Fitting a nanobody to a Cycloclasticus UPF0033 protein

Our target is a UPF0033 domain-containing protein from Cycloclasticus. The site is mostly helical, with hydrophobic side chains lying among charged ones.

Here is the target sequence: MKYDITLDAKGLNCPLPLLRLKQQLQKSSPGDIIKMLATDPASHLDVGVFIDKSNHQMLRHERDDDIQCFYIKVAD

And here is our starting binder, a nanobody of 116 residues: QLQLVESGGGLVQAGGSMRLSCAASGTISDYIVGWHRQAPGKQRELVAKIWKRYAYYDDSVKGRFTISRDNTKNTVYLQMNSLKVEDTAVYYCAAGESVFLEPDYWGQGTQVTVSS

A model of the two together, with the target as the first chain:
């Protein structure tokens, strides 16, 4: 899937992956697609909750072994 | 104020199964609801949590425990299978609105004792 920004949060544990995502969203432009990588097993729930309570959009979540990949579209 | 009441605990033999229930005094659909446990002499630890279609499990219970919810009954369940003696603890239901903060509401707990 095409994307504009890579956010590497592998090796980080709660709450750091989500804090990194929040920071990246603040400096991203509307319509940007962020590819976020994480290894914390709680990230799927944590990112899901955060995006569901926001105007941003989760486009895709993929898991390859221990690595999770989230594609997030930045809201207008 | 949201009140949480756990039930379903008791004595069970190792390898057995048990289902815990957490009944809420109001709507829980907007809360992150979790089960925590505290064994004698240990710190309380998160066991599982649920938000809409998302669930998280501690590695020590993954594949054996299942968290679920019924929003029409304002109830969250913890199905515990293949129980081990080390699962013995007081189990607490907890609810919060933020992934950044500790849960705001806690039940009084239900004892689960797994005998060998």
């Amino acid at each position: 899937m095409k994307y504009d920004i890579t956010l590497d949060a592998k090796g980080l544990n709660c709450p750091l992956p989500l804090l990194r995502l929040k920071q990246q969203l603040q400096k991203s432009s509307p319509g940007d697609i962020i590819k976020m990588l994480a290894t914390d097993p709680a990230s799927h729930l944590d990112v899901g909750v955060f995006i569901d309570k926001s105007n941003h959009q989760m486009l895709r979540h993929e898991r390859d072994d221990d690595i999770q990949c989230f594609y997030i579209k930045v809201a207008d | 104020q949201l009140q949480l009441v756990e039930s379903g605990g008791g004595l069970v033999q190792a390898g057995g199964s048990m289902r815990l229930s957490c009944a809420a005094s109001g709507t829980i659909s907007d809360y992150i609801v979790g089960w925590h446990r505290q064994a004698p002499g240990k710190q309380r630890e998160l066991v599982a949590k649920i938000w809409k279609r998302y669930a998280y499990y501690d590695d020590s219970v993954k594949g054996r425990f299942t968290i679920s919810r019924d929003n029409t009954k304002n109830t969250v369940y913890l199905q515990m299978n293949s129980l081990k003696v080390e699962d013995t603890a007081v189990y607490y239901c907890a609810a919060g609105e933020s992934v950044f903060l500790e849960p705001d509401y806690w039940g009084q707990g239900t004892q689960v004792t797994v005998s060998s």

Numbering runs sequentially along each chain and follows no antibody scheme. Every structure and every effect on binding here is a computational prediction, with nothing measured.

At the start, the binder's CDR3 loop sets V99 and F100 against a largely hydrophobic patch that includes target L18, L19, V49 and F50. CDR2 spreads from target P41 to K53, making salt bridges to D46 and D52, while CDR1 contributes I32. Each design swaps binder residues in the best sequence so far, which we call the baseline.

We look first at I32F, and the predicted call is reduced binding. In CDR1, isoleucine rests against target V49, but with phenylalanine the complex has no reliable arrangement. Both are hydrophobic, so the ring's size or shape may be the trouble.

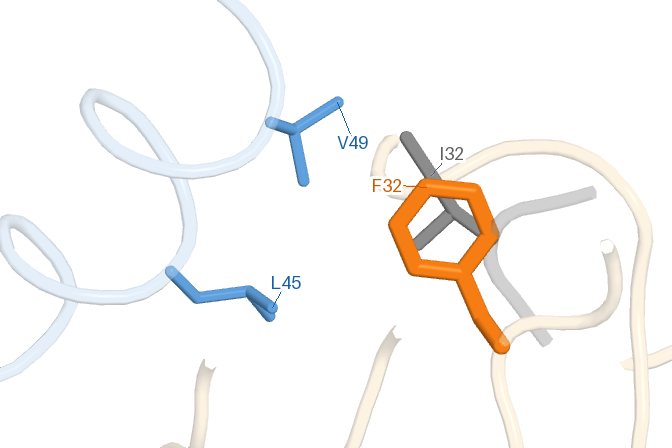
I32F beside target L45 and V49, with the old side chain gray, the new one orange and target residues blue. In every panel, a dashed line is a polar contact in that particular model; the text goes by what most predictions agree on, which may be fewer bonds.

Now, when it comes to F100I, predicted binding stays about where it was. Phenylalanine lies against target L18, L19 and F50, whereas isoleucine meets target P15. Binder V99 loses target L18, but the backbone of binder E97 gains a hydrogen bond to target K53. These changes may offset each other, and the baseline stands.

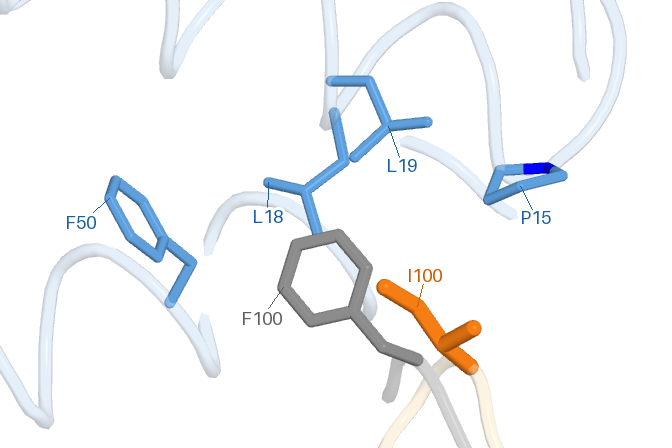
F100I with target P15, L18, L19 and F50.

What happens to predicted binding with F100W is that it goes down. The fit against target L18, L19 and F50 gives way to an uncertain placement. Perhaps tryptophan's double ring is too large for this patch.

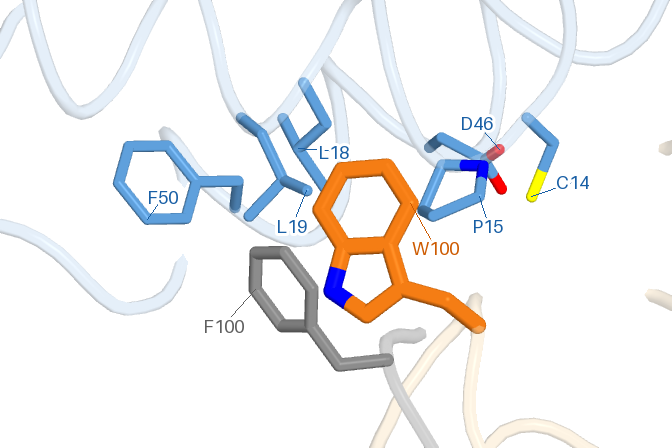
F100W laid onto the baseline pose, near target L18, L19 and F50.

Turning to K49W, the prediction is weaker binding. This CDR2 lysine leans on target L45 and pairs its charge with target D46. Tryptophan adds bulk and cannot make that salt bridge, and either could explain why the binder no longer docks convincingly.

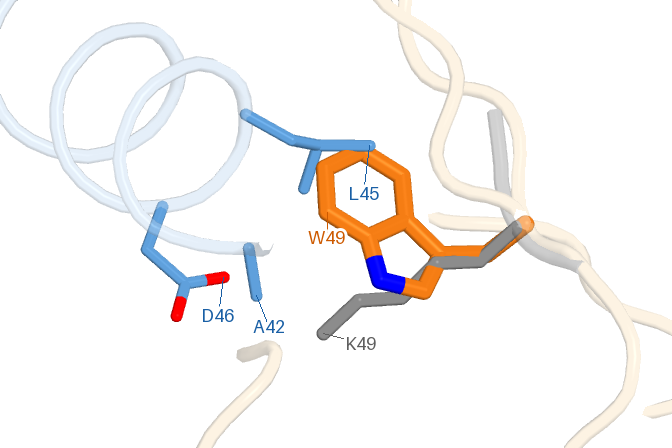
K49W overlaid on the baseline pose, with target A42, L45 and D46.

When it comes to F100Y, modelled binding gets worse, and the binder's position becomes uncertain. Tyrosine adds only a hydroxyl to the ring that meets target L18, L19 and F50. Burying a polar group without a partner is costly, which may be the problem here.

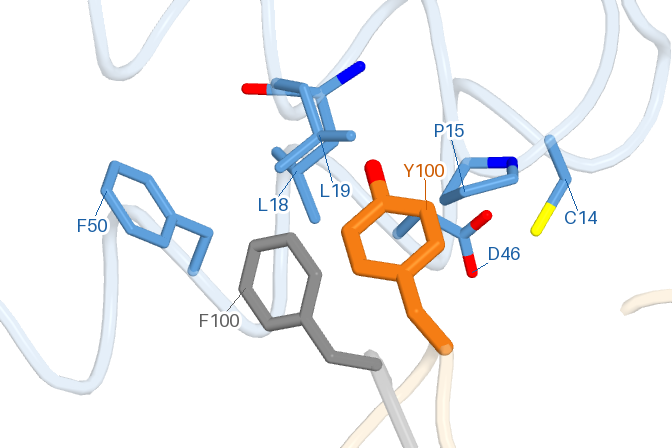
F100Y superimposed on the baseline pose, by target L18, L19 and F50.

What happens with I32F+K49Y+R53Y is that predicted binding drops. In the baseline, I32 touches target V49, K49 pairs with target D46, and R53, also in CDR2, grazes target D52. With three new aromatics and two fewer positive charges, no dependable complex emerges. I32F is already unfavorable alone, and we cannot separate out the other swaps.

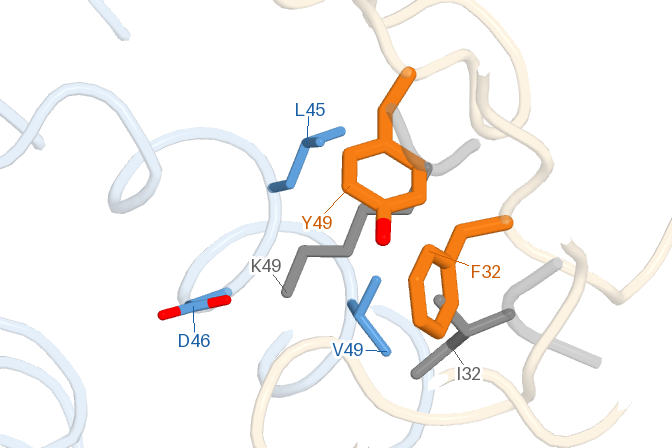
K49Y and I32F with target L45, D46 and V49.

We look next at K49R+Y56L+V99Y, where the computed call is reduced binding. The original residues contact target L45 and D46 from position 49, P41 and A42 from position 56, and L18, D46 and V49 from position 99. Although arginine preserves the charge, this design cannot be placed reliably, and no single swap can take the blame.

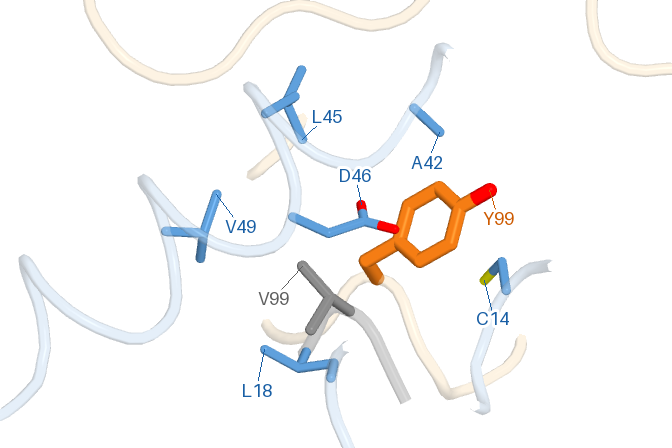
V99Y laid onto the baseline pose, near target L18, D46 and V49.

Now, with W51Y, predicted binding gets better. Tyrosine at this CDR2 position keeps tryptophan's contacts with target V49, D52 and K53 and adds a hydrogen bond to D52. The backbone of binder D30 also gains one to target K53. A ring with a polar tip seems to suit this partly charged surface, and W51Y enters the baseline.

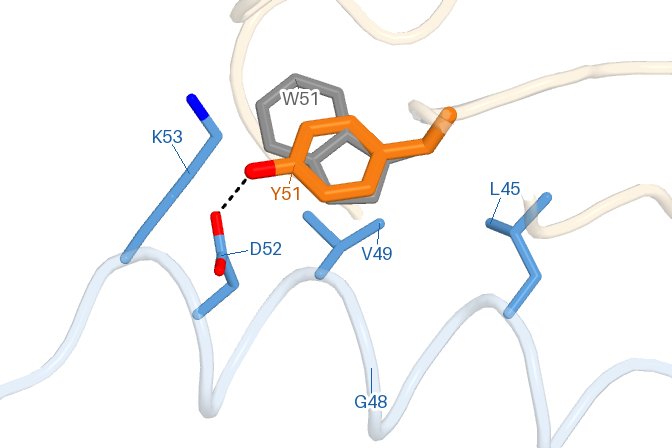
W51Y among target V49, D52 and K53.

What happens to modelled binding with V99N is that it falls. Asparagine touches target L45 and hydrogen bonds to D46, but gives up valine's hold on L18 and V49. Among other shifts, binder K49 loses its salt bridge and binder D30 its backbone hydrogen bond. The new polar contact apparently cannot repay those losses.

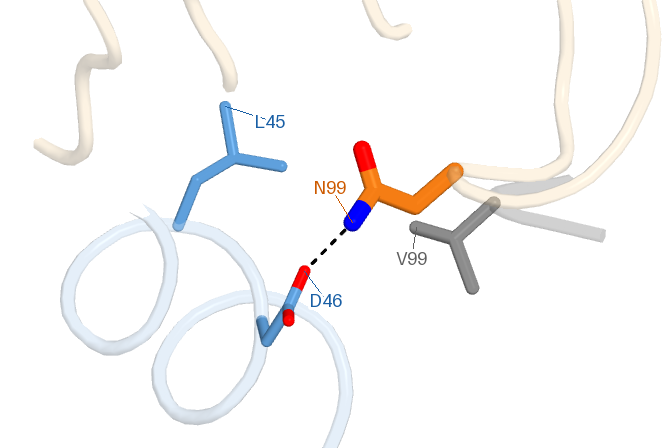
V99N by target L45 and D46, with the old binder laid onto the new pose.

Looking at Y51R, the predicted call is much weaker binding. Arginine could in principle pair with target D52, yet no credible docking appears. Its flexible, charged chain probably replaces the ring poorly against target V49, and target K53 may repel it.

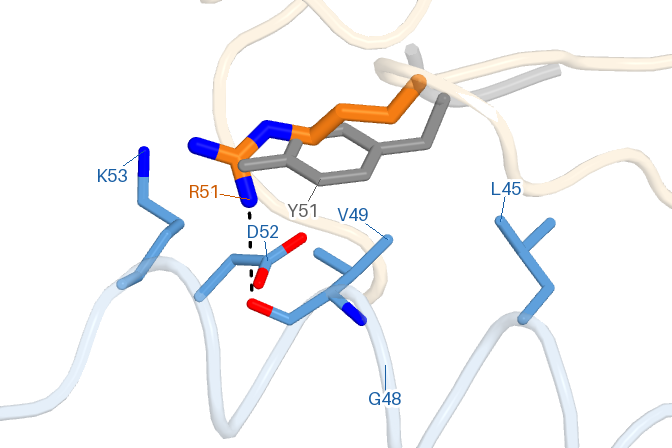
Y51R alongside target V49, D52 and K53.

When it comes to A55T, computed binding improves. Both alanine and threonine at this CDR2 position only brush target L45, so the contacts do not explain the gain. We carry A55T forward along with W51Y.

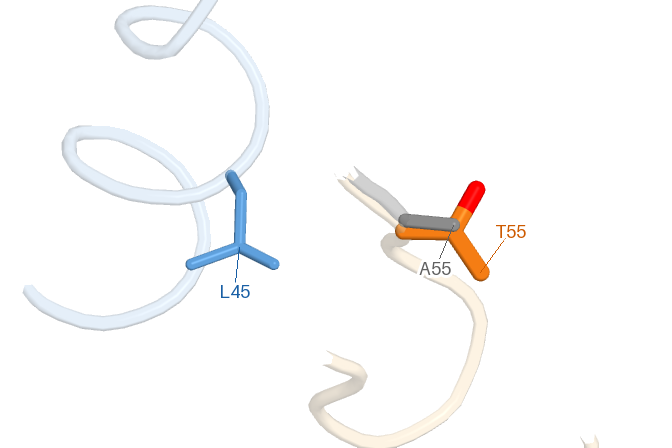
A55T next to target L45.

What happens with Y51R+V99L is that predicted binding falls sharply. We remove the tyrosine bonded to target D52 and enlarge the valine touching target L18 and V49, leaving the binder without a trustworthy placement. Y51R alone also causes a large drop, so we learn little about leucine.

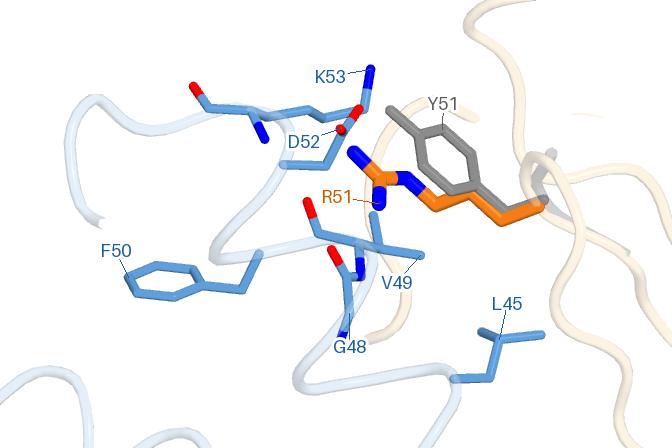
Y51R overlaid on the baseline pose, near target V49, D52 and K53.

Turning to V99P+F100M, the prediction is enhanced binding. Proline keeps valine's contacts with target L18 and V49 and also meets D46. Methionine keeps target L18 and L19 while trading F50 for P15. Proline may steady CDR3 while flexible methionine adapts to the patch, but the credit belongs to the pair, and both join the baseline.

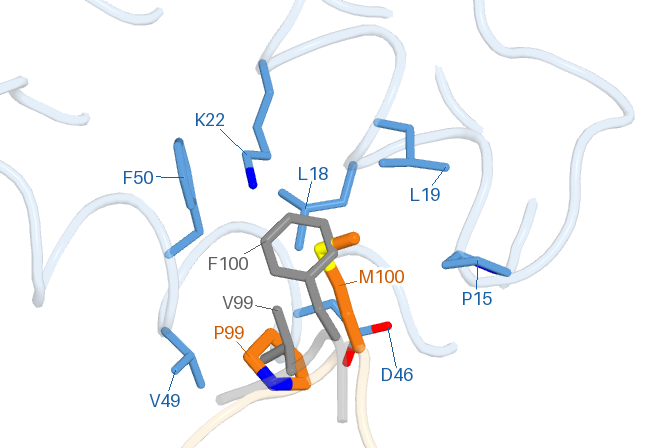
V99P and F100M with target P15, L18, L19, D46, V49 and F50.

Now, as for Y54T, predicted binding is about unchanged. The smaller threonine in CDR2 still reaches target H44 and L45 but loses G48, and binder Y51 no longer rests on target K53. The ring at position 54 appears dispensable, but with no gain, the baseline keeps it.

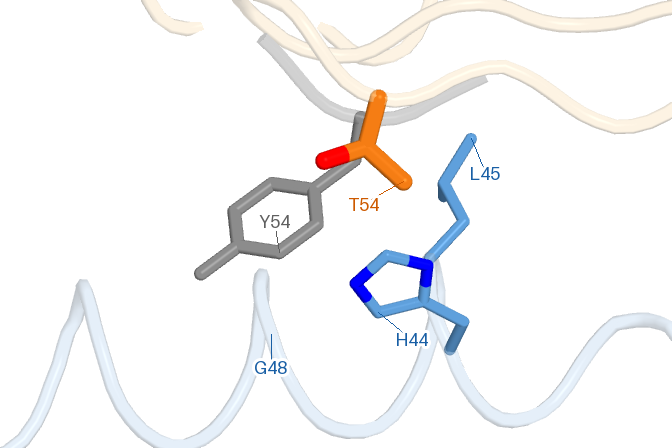
Y54T beside target H44, L45 and G48.

What happens to expected binding with G96V+P103F+D104E is that it goes up. None of these CDR3 positions touches the target consistently, before or after. Elsewhere, binder I32 gains target L45 and binder M100 loses target P15. An effect on loop shape is possible, though the contacts leave the cause open. All three swaps are kept.

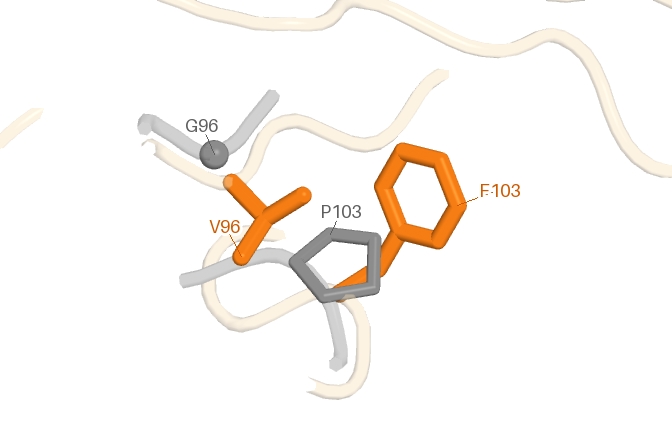
G96V and P103F, with no target residue close enough to draw.

Looking at K52F, the predicted call is reduced binding. This CDR2 lysine lies against target D52 and forms a salt bridge with it. Phenylalanine hardly reaches that aspartate, and binder Y51 also loses target L45. Removing the charge pair is the likely cost, so lysine stays.

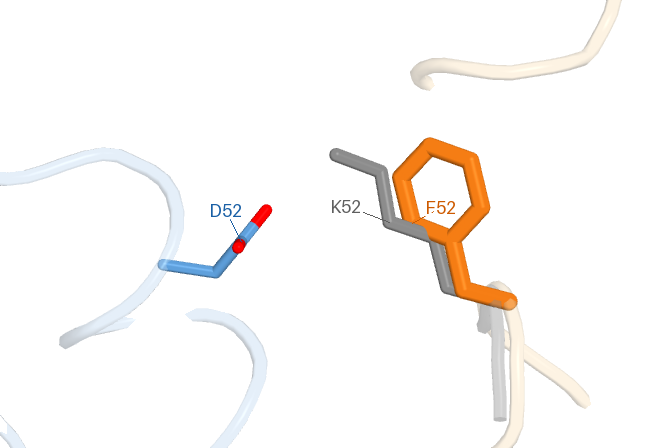
K52F near target D52.

The best design overall is therefore W51Y+A55T+G96V+V99P+F100M+P103F+D104E. It has a confidently modelled interface and is predicted to bind far better than the start.

Its sequence is: QLQLVESGGGLVQAGGSMRLSCAASGTISDYIVGWHRQAPGKQRELVAKIYKRYTYYDDSVKGRFTISRDNTKNTVYLQMNSLKVEDTAVYYCAAVESPMLEFEYWGQGTQVTVSS

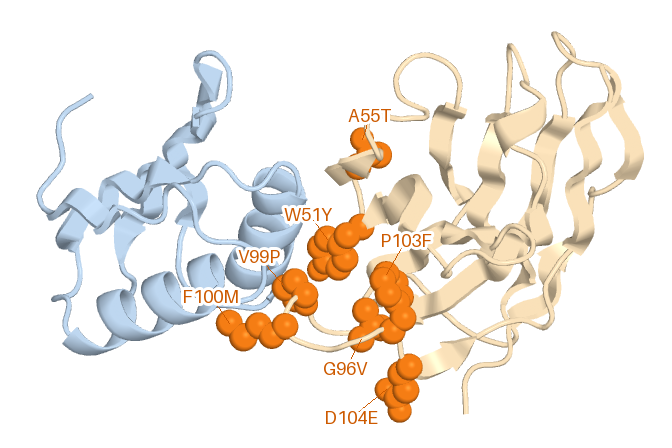
The whole final complex, with the target pale blue, the binder pale orange and side chains that differ from the start as orange spheres.

So what does this target want? In the binder's CDR2, the predictions favor lysines at 49 and 52, facing target D46 and D52, and a tyrosine at 51 that combines packing with a hydrogen bond to target D52. Binder Y54 and Y56 extend the interface toward target H44 and P41, and position 54 also accepts threonine. The backbones of binder D30 and E97 hydrogen bond to target K53.

Over target L18, L19, L45 and V49, the predictions favor nonpolar side chains of moderate size: binder I32, and P99 together with M100. They also favor binder T55 and the group of V96, F103 and E104, for reasons the contacts do not reveal. They argue against phenylalanine at binder position 32, tryptophan or tyrosine at 100, asparagine at 99, aromatics in place of either salt-bridging lysine, and above all arginine at 51.